Residue replacements in a nanobody against a TetR/AcrR family regulator

The target was a TetR/AcrR family transcriptional regulator from Bacillaceae, possibly a single domain of the full protein. The site was a mostly helical surface where charged side chains lay among aromatic and aliphatic ones. The binder was a nanobody (VHH) of 122 residues.

Target sequence: MEVQTSQNTADKIKAVSLSLFARKGFEGTSLAEIASRVGIKKPSLYAHFKNKEDIFLAVIDKVMADYIAYFETVANKLVNRQAEEKLFILLKENTDYLRDEELGLIWKRMMLFPHETLKEKLKEKFLASEEKMTGTILAILKELKEDGIIQENTEEVLDAYYCLMDGTFEQVFYYPEIEHKRRLQHSWQVFWKGIKR

Starting nanobody: QVQLQESGGGLVQAGGSLRLSCAASGSISRGSIMGWYRQAPGKEREFVATITSSGLTDYADSVKGRFTISRDNAKNTVYLQMNSLKPEDTAVYYCAVKQFFTFTDPPSKTYWGQGTQVTVSS

The two are predicted to dock like this:
Amino acid sequence: MEVQTSQNTADKIKAVSLSLFARKGFEGTSLAEIASRVGIKKPSLYAHFKNKEDIFLAVIDKVMADYIAYFETVANKLVNRQAEEKLFILLKENTDYLRDEELGLIWKRMMLFPHETLKEKLKEKFLASEEKMTGTILAILKELKEDGIIQENTEEVLDAYYCLMDGTFEQVFYYPEIEHKRRLQHSWQVFWKGIKR
Amino acid sequence: QVQLQESGGGLVQAGGSLRLSCAASGSISRGSIMGWYRQAPGKEREFVATITSSGLTDYADSVKGRFTISRDNAKNTVYLQMNSLKPEDTAVYYCAVKQFFTFTDPPSKTYWGQGTQVTVSS
């Protein structure tokens, strides 16, 4: 009972903190504000987390775990699709997932504007998350190459595919959804023409 | 927290059609996967169809070509058009939303509706 209550409070702290970190950044968020929004006293935060950094990194861990779970769920639904379809669908689903306002903002802050004191820890978490996605994407690329559909080196294609994923994510912040979907389609068409045999 | 409201079930003759709808209330992430499952008496709940917010659909083999899932993101509503209904389609149909952007353990959480009865008479 107390373990469930403690876990529920920790989850509420993380949920409130995600919203604050996404909107105000790490520096702009205080422990007092987090406690107030959760409805607890500031000392009660320390029963769950060491400090603000600990809360932030726990939030990032959960955001990344949820993202990978979504990515893997979509990939599993694609097992019977053509391999070339898989790459496009993964690109589209990934971009759509990150279009959520608060989730998109925290990803943007983490990727482009990491707080100086958190920079190395965030890099470690990003690379660990990327490793899981890389295995799935490489398996698809190897299938395409073994089937003679692409001739390019799979490592080079992977690098370009990540660049495309990052670029389409950033465009979410600048273009209306309809225009962004059109740009994603055109970017994929050019990319695909560049790698297919 | 997500709450689901199904509608559209009923009694229909074999060969007929029904359209189910399910409105979700609360905050729905863009990564959510909405769908339909069904449970006949004495059997386990089985997958029928899912759809992502971007429109990626998935169907059970038993309903392919007869059922069509669709989704209105602005209304947070999922639909199931059921054509060429057979007596073996008789079941309670449950709306489901799998939402990934939550702070629960495991990484995602599935919310279920109360279900709506579909009965196909021969």
């Amino acid at each position: 009972m107390e373990v469930q209550t403690s876990q529920n409070t920790a989850d509420k702290i993380k949920a409130v903190s995600l919203s604050l970190f996404a909107r105000k950044g790490f520096e702009g968020t205080s422990l007092a504000e987090i406690a107030s929004r959760v409805g607890i006293k500031k000392p009660s935060l320390y029963a769950h987390f060491k400090n603000k950094e600990d809360i932030f990194l726990a939030v990032i861990d959960k955001v990344m775990a949820d993202y990978i779970a979504y990515f893997e769920t979509v990939a599993n639904k694609l097992v019977n699709r053509q391999a070339e379809e898989k790459l496009f669908i993964l690109l589209k689903e990934n971009t759509d997932y990150l279009r959520d306002e608060e989730l998109g903002l925290i990803w943007k802050r983490m990727m482009l504007f990491p707080h100086e004191t958190l920079k190395e820890k965030l890099k470690e978490k990003f690379l660990a998350s990327e490793e899981k996605m890389t295995g799935t994407i490489l398996a698809i690329l190897k299938e395409l190459k073994e089937d003679g559909i692409i001739q390019e080196n799979t490592e080079e294609v992977l690098d370009a595919y990540y660049c495309l994923m990052d670029g389409t994510f950033e465009q979410v912040f600048y273009y209306p959804e309809i225009e962004h979907k059109r740009r994603l389609q055109h970017s994929w068409q050019v990319f695909w023409k560049g790698i297919k045999r | 927290q997500v709450q689901l409201q199904e509608s559209g079930g009923g009694l229909v003759q074999a060969g007929g059609s029904l359209r189910l709808s399910c409105a979700a209330s609360g905050s729905i992430s863009r990564g959510s996967i909405m769908g339909w499952y069904r449970q006949a008496p004495g059997k386990e709940r089985e997958f029928v169809a899912t759809i992502t917010s971007s429109g990626l659909t998935d169907y059970a083999d038993s309903v392919k070509g007869r059922f069509t899932i669709s989704r209105d993101n602005a209304k947070n509503t999922v639909y199931l058009q059921m054509n060429s209904l057979k007596p073996e389609d008789t079941a309670v149909y449950y709306c489901a939303v799998k939402q990934f952007f939550t702070f629960t353990d495991p990484p995602s959480k599935t919310y279920w509706g109360q279900g709506t009865q579909v009965t196909v008479s021969s």

All structures and outcomes here were computed rather than measured, and remain unverified predictions. Numbering runs sequentially along each chain and follows no antibody scheme. Every replacement was made in the binder, on the running best at the time.

In the starting model, the binder's CDR1 reached the target's Asp96 and Glu177, and CDR2 lay against the target's Lys77, Leu78, Ile89, Glu93 and Asp96. CDR3 covered target residues from Asp11 to Leu18 and from Val59 to Thr73, along with Leu103.

Round 1 combined p.Arg30Tyr and p.Leu56Asp. Versus the running best, this variant was probably the weaker binder. Arg30, in CDR1, had formed salt bridges with the target's Asp96 and Glu177, while Leu56, in CDR2, had rested on the target's Leu78, Ile89 and Glu93. The variant could not be placed reliably, so its contacts were unknown. Losing a positive charge beside acids and adding a negative one beside greasy residues were both plausible costs. The starting design stayed.

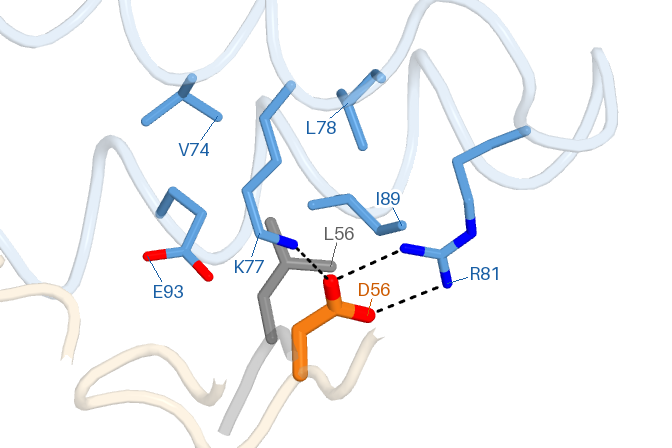
The p.Leu56Asp site near target Leu78, Ile89 and Glu93, with the old side chain gray, the new one orange and target residues blue. The close-ups each come from a single predicted structure, whose polar contacts are dashed; the description keeps to bonds found in a majority of the models.

With p.Ser53Pro, p.Phe100Tyr and p.Thr102Lys in round 2, predicted binding came out weaker than for the running best. Ser53, in CDR2, had hydrogen-bonded to the target's Asp96, which a proline side chain cannot do. In CDR3, Phe100 had packed against the target's Ala69, Tyr70 and Thr73, and Thr102 had only grazed the target's Lys62 and Asp66. No dependable pose emerged, and the loss could not be assigned to any one replacement. All were dropped.

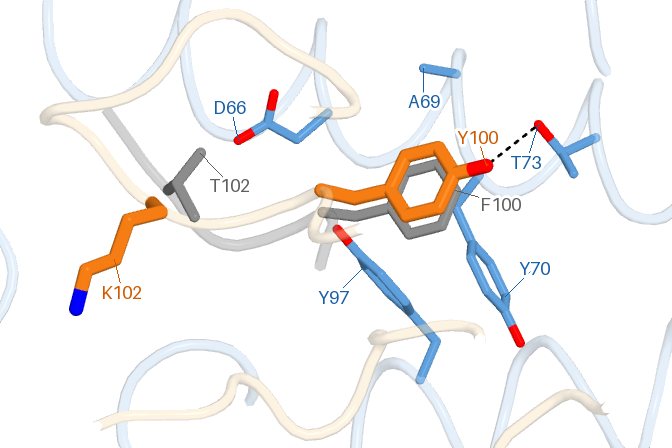
The p.Phe100Tyr and p.Thr102Lys sites with target Asp66, Ala69, Tyr70 and Thr73.

For the p.Phe100Leu variant of round 3, we expected binding to be weaker than the running best's. Its pose was also uncertain. Leucine kept the position hydrophobic but gave up the flat ring that had covered the target's Ala69, Tyr70 and Thr73. That patch may have needed a broad aromatic face, so Phe100 was retained.

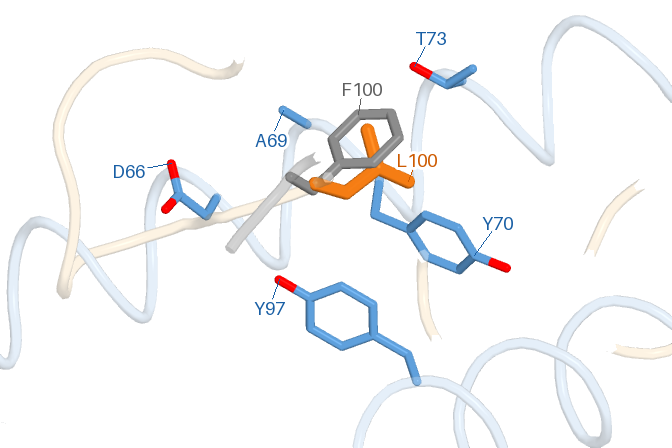
The p.Phe100Leu variant laid onto the earlier design's pose, beside target Ala69, Tyr70 and Thr73.

Round 4 took a quick pass on p.Leu56Ile, which seemed to hurt predicted binding. The model gave no trustworthy arrangement to compare with leucine's packing on the target's Leu78, Ile89 and Glu93. Isoleucine is equally large and similarly greasy but branches nearer the backbone, which suggested that shape mattered here. Leu56 stayed.

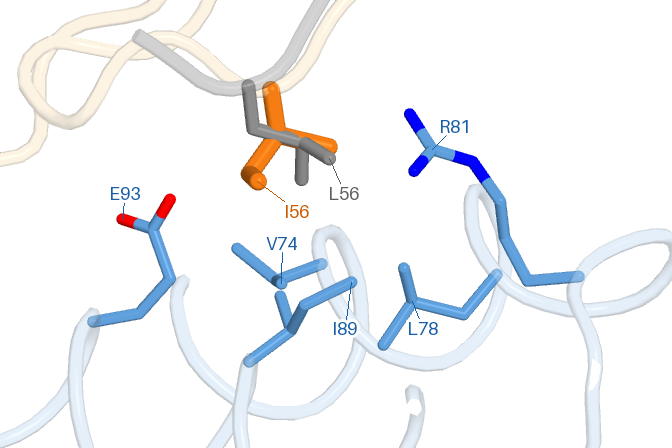
The p.Leu56Ile site with target Val74, Leu78, Ile89 and Glu93.

In round 5, the annotation for p.Gly31Thr was affinity-reducing, as a prediction. This CDR1 glycine had made only faint contact with the target's Tyr70 and Tyr97, and the variant had no well-defined pose. A branched side chain might have restricted the loop's conformation, but the contacts did not settle the cause. Glycine was kept.

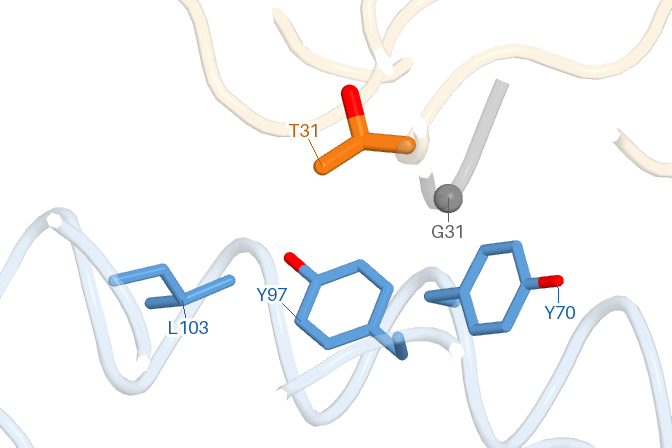
The p.Gly31Thr site near target Tyr70, Tyr97 and Leu103.

When p.Phe101Asn was introduced in round 6, the modelled complex was much tighter. In CDR3, Phe101 had leaned on the target's Leu18 and Leu103. Asn101 let go of Leu18, kept Leu103 and gained a backbone-mediated hydrogen bond to the target's Asp66. A smaller, polar residue may have let the loop settle better where hydrophobic and polar target groups met. This variant became the running best.

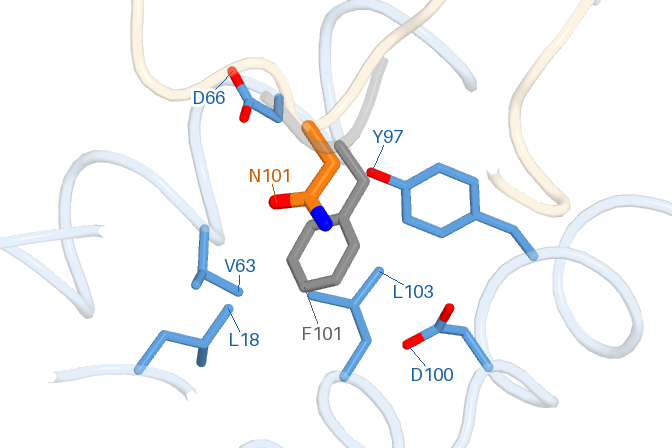
The p.Phe101Asn site with target Leu18, Asp66, Tyr97 and Leu103.

Round 7 paired p.Ser53Arg with p.Thr57Glu, both in CDR2. Versus the running best, this variant was probably the stronger binder. Arg53 only brushed the target's Asp96, to which serine had hydrogen-bonded, and Glu57 preserved threonine's backbone hydrogen bond to the target's Arg81. Elsewhere, the binder's Arg30 gained packing on the target's Asp100, and Leu56 lost contact with the target's Glu93. Each new charge lay near an opposite one, which may have helped, although the direct contacts did not explain the gain. Both replacements were carried forward.

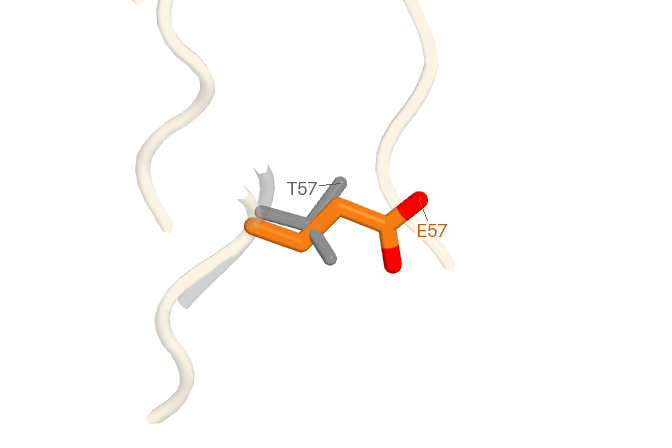
The p.Thr57Glu site, with no target residue close enough to be drawn.

With p.Thr52Ala, p.Leu56Phe and p.Lys98Arg in round 8, computed binding came out far weaker than for the running best. Thr52, in CDR2, had packed on and hydrogen-bonded to the target's Glu93, whereas alanine only skimmed Glu93 and Tyr70. Phe56 extended leucine's contacts with the target's Leu78 and Ile89 to Val74, Lys77 and Arg81. Position 98, in CDR3, remained at the fringe of the target's Thr73. Wider packing did not rescue the variant, and the missing hydroxyl or a poorly fitting ring could each have been responsible. The set was discarded.

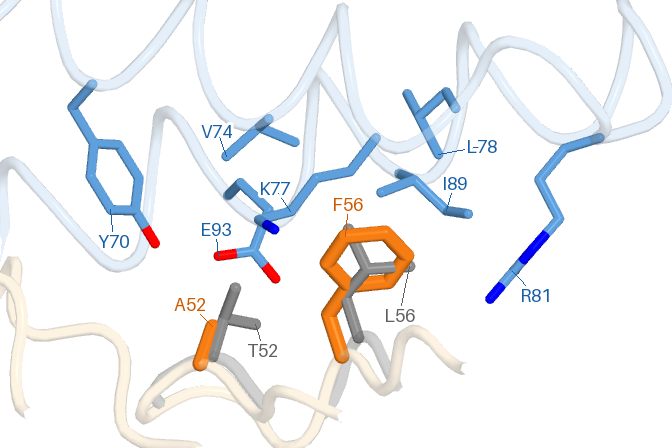
The p.Leu56Phe and p.Thr52Ala sites with target Lys77, Leu78, Ile89 and Glu93.

For p.Asp105Tyr in round 9, we expected binding to be weaker than the running best's. Asp105, in CDR3, had sat just within reach of the target's Lys62, while tyrosine made glancing contact with the target's Asp11. The binder's Pro107 also lost its packing on the target's Asp66. The ring found no substantial partner, and removing an acid near a lysine may have cost some attraction. Asp105 was retained.

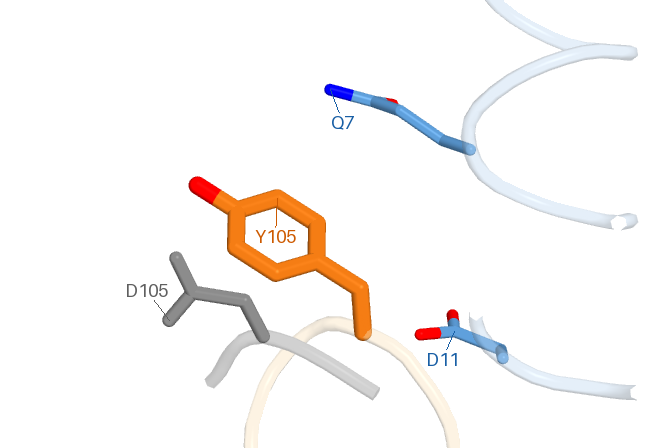
The p.Asp105Tyr site with target Gln7 and Asp11.

Round 10 took a quick pass on p.Ser54Thr, p.Lys98Arg and p.Gln99Leu, which together seemed to help predicted binding. In CDR2, Thr54 kept serine's hydrogen bond to the target's Glu93 and its packing on Asp96, and added packing on Glu93. The binder's Arg53 now formed a salt bridge with Asp96, while Arg30 lost a hydrogen bond to that target residue's backbone. Arg98 still hardly reached the target's Thr73, and position 99 had no persistent target contact before or after. Threonine's extra methyl group offered a plausible explanation, but it was not tested alone. All three replacements entered the running best.

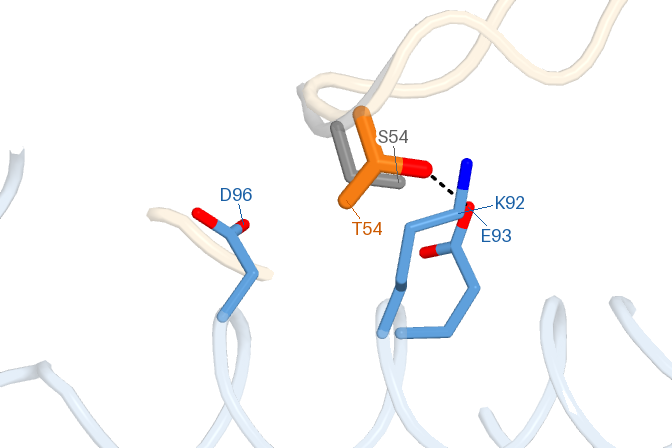
The p.Ser54Thr site with target Lys92, Glu93 and Asp96.

Round 11 applied p.Asp105Tyr to this updated design, and its predicted annotation was affinity-reducing. A marginal contact with the target's Lys62 was again exchanged for one with Asp11. This time the binder's Pro107 kept its packing, so that loss could not explain both results. The missing negative charge remained a possible common cause, and aspartate stayed.

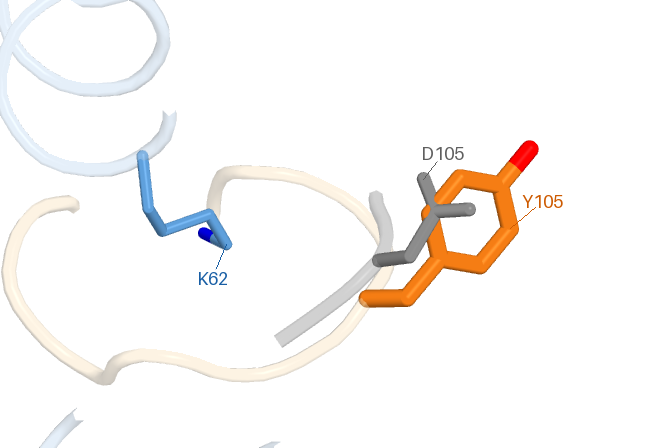
The p.Asp105Tyr site with target Lys62.

When p.Thr54Ser, p.Thr102Asn and p.Thr104Ser were introduced in round 12, the modelled complex was weaker. Ser54 still hydrogen-bonded to the target's Glu93 but no longer packed on it. In CDR3, position 102 stayed at the edge of the target's Asp66, and position 104 kept its backbone hydrogen bond to the target's Lys62. The binder also lost the Arg53 salt bridge to target Asp96 and the Pro107 packing on target Asp66. The threonines may have helped hold the loops in place, though their separate roles were unresolved. The running best was unchanged.

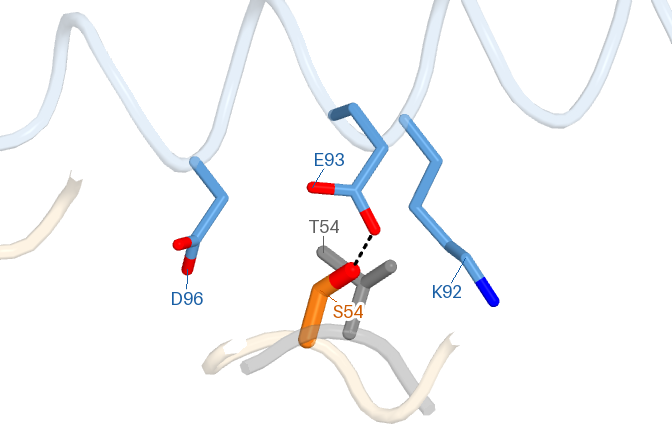
The p.Thr54Ser site beside target Lys92, Glu93 and Asp96.

Round 13 combined p.Thr54Ser, p.Thr102Asn and p.Asp105Tyr. Versus the running best, this variant was probably a much weaker binder. Ser54 again gave up packing on the target's Glu93, Asn102 lightly touched the target's Lys62 and Asp66, and Tyr105 left Lys62 to graze the target's Gln7. The binder's Phe103 also slipped off the target's Val59. Since p.Asp105Tyr had been unfavorable alone, several costs may have accumulated. None of the replacements was kept.

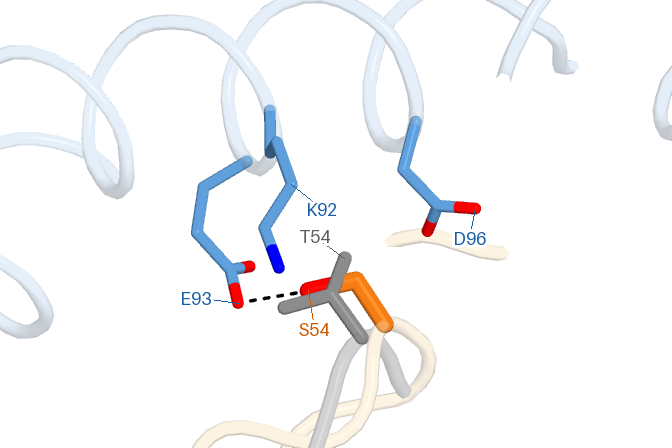
Target Lys92, Glu93 and Asp96 around the p.Thr54Ser site.

With p.Arg30Phe, p.Gly31Thr and p.Asn101His in round 14, predicted binding came out far weaker than for the running best. Phe30 still packed on the target's Arg99 and Asp100 and removed the like-charge pairing with Arg99, but it forfeited the salt bridges to Asp96 and Glu177. The binder's Arg53 picked up the target's Glu177, while coming close to the positive Arg99. Thr31 gained packing on the target's Tyr97.

In the running best, Asn101 had by then come to pack on and hydrogen-bond to the target's Tyr97. His101 lost both interactions and lay on the target's Leu18 and Leu103, as phenylalanine once had. The lost polar bonds probably outweighed the new contacts, although no single replacement could be blamed. The variant was set aside.

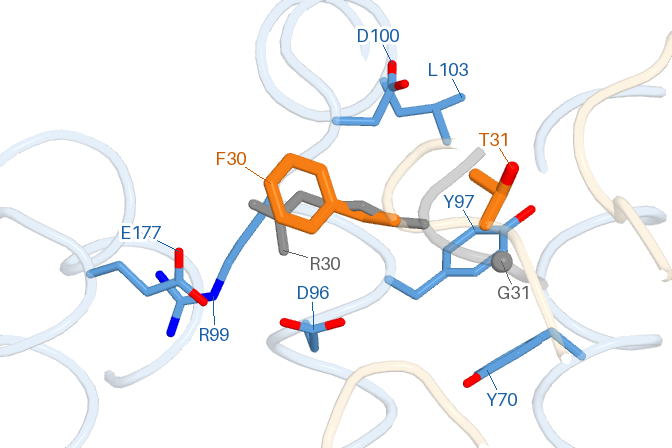
The p.Arg30Phe and p.Gly31Thr sites with target Asp96, Tyr97, Arg99 and Glu177.

For the p.Thr54His variant of round 15, we expected binding to be far weaker than the running best's. Thr54 had fitted against the target's Glu93 and Asp96 while hydrogen-bonding to Glu93, and the histidine variant yielded no credible pose. Serine and threonine had both made that bond, so a bulky ring probably did not suit a spot that accommodated a small hydroxyl side chain. Thr54 remained.

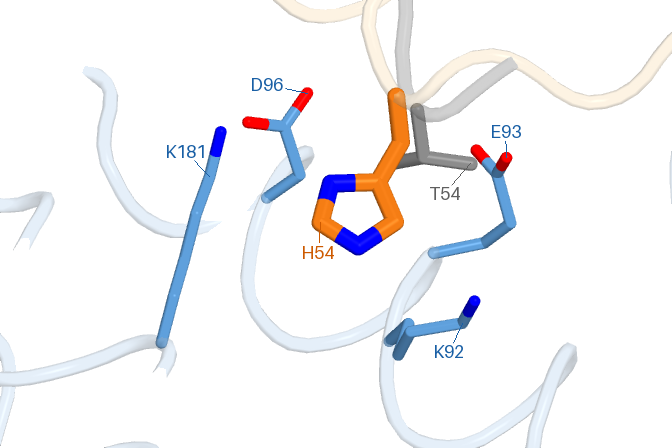
The p.Thr54His site with target Lys92, Glu93, Asp96 and Lys181.

The best design overall was the one from round 10, carrying p.Ser53Arg, p.Ser54Thr, p.Thr57Glu, p.Lys98Arg, p.Gln99Leu and p.Phe101Asn. Its interface was modelled with confidence, and it was predicted to bind much more strongly than the starting nanobody.

Final nanobody: QVQLQESGGGLVQAGGSLRLSCAASGSISRGSIMGWYRQAPGKEREFVATITRTGLEDYADSVKGRFTISRDNAKNTVYLQMNSLKPEDTAVYYCAVRLFNTFTDPPSKTYWGQGTQVTVSS

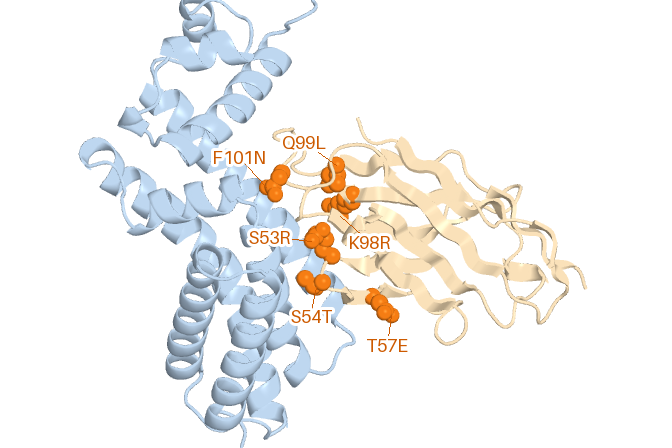
The whole final complex, with the target pale blue, the binder pale orange and side chains that differ from the start as orange spheres.

Taken together, the predictions favored positive charge and small hydroxyl side chains opposite the target's acidic patch. The binder's Arg30 and Arg53 paired with target Asp96, Arg30 also reached Glu177, and Thr52 and Thr54 hydrogen-bonded to target Glu93. Nearby, the binder's Thr50 and Asp58 engaged target Lys77, Ile33 packed on target Tyr70 and Lys77, Leu56 fitted target Leu78 and Ile89, and Glu57 made a backbone bond to target Arg81.

In CDR3, the favored design had Phe100 on target Ala69, Tyr70 and Thr73, and Phe103, which was never varied, among target Lys14, Ala15, Leu18, Val59, Lys62 and Val63. Position 101 did best with a compact, polar asparagine beside target Tyr97 and Leu103, the only replacement that improved predicted binding when tested alone. The binder's Thr104 and Pro107 completed the contact at target Lys62, Asp66 and Ala69.

The predictions argued against rings at binder positions 54, 101 and 105, threonine in place of Gly31, and even the conservative replacements p.Leu56Ile and p.Phe100Leu. Removing Arg30 or the Thr52 hydroxyl also looked unfavorable, though these were tested only in combination with other changes.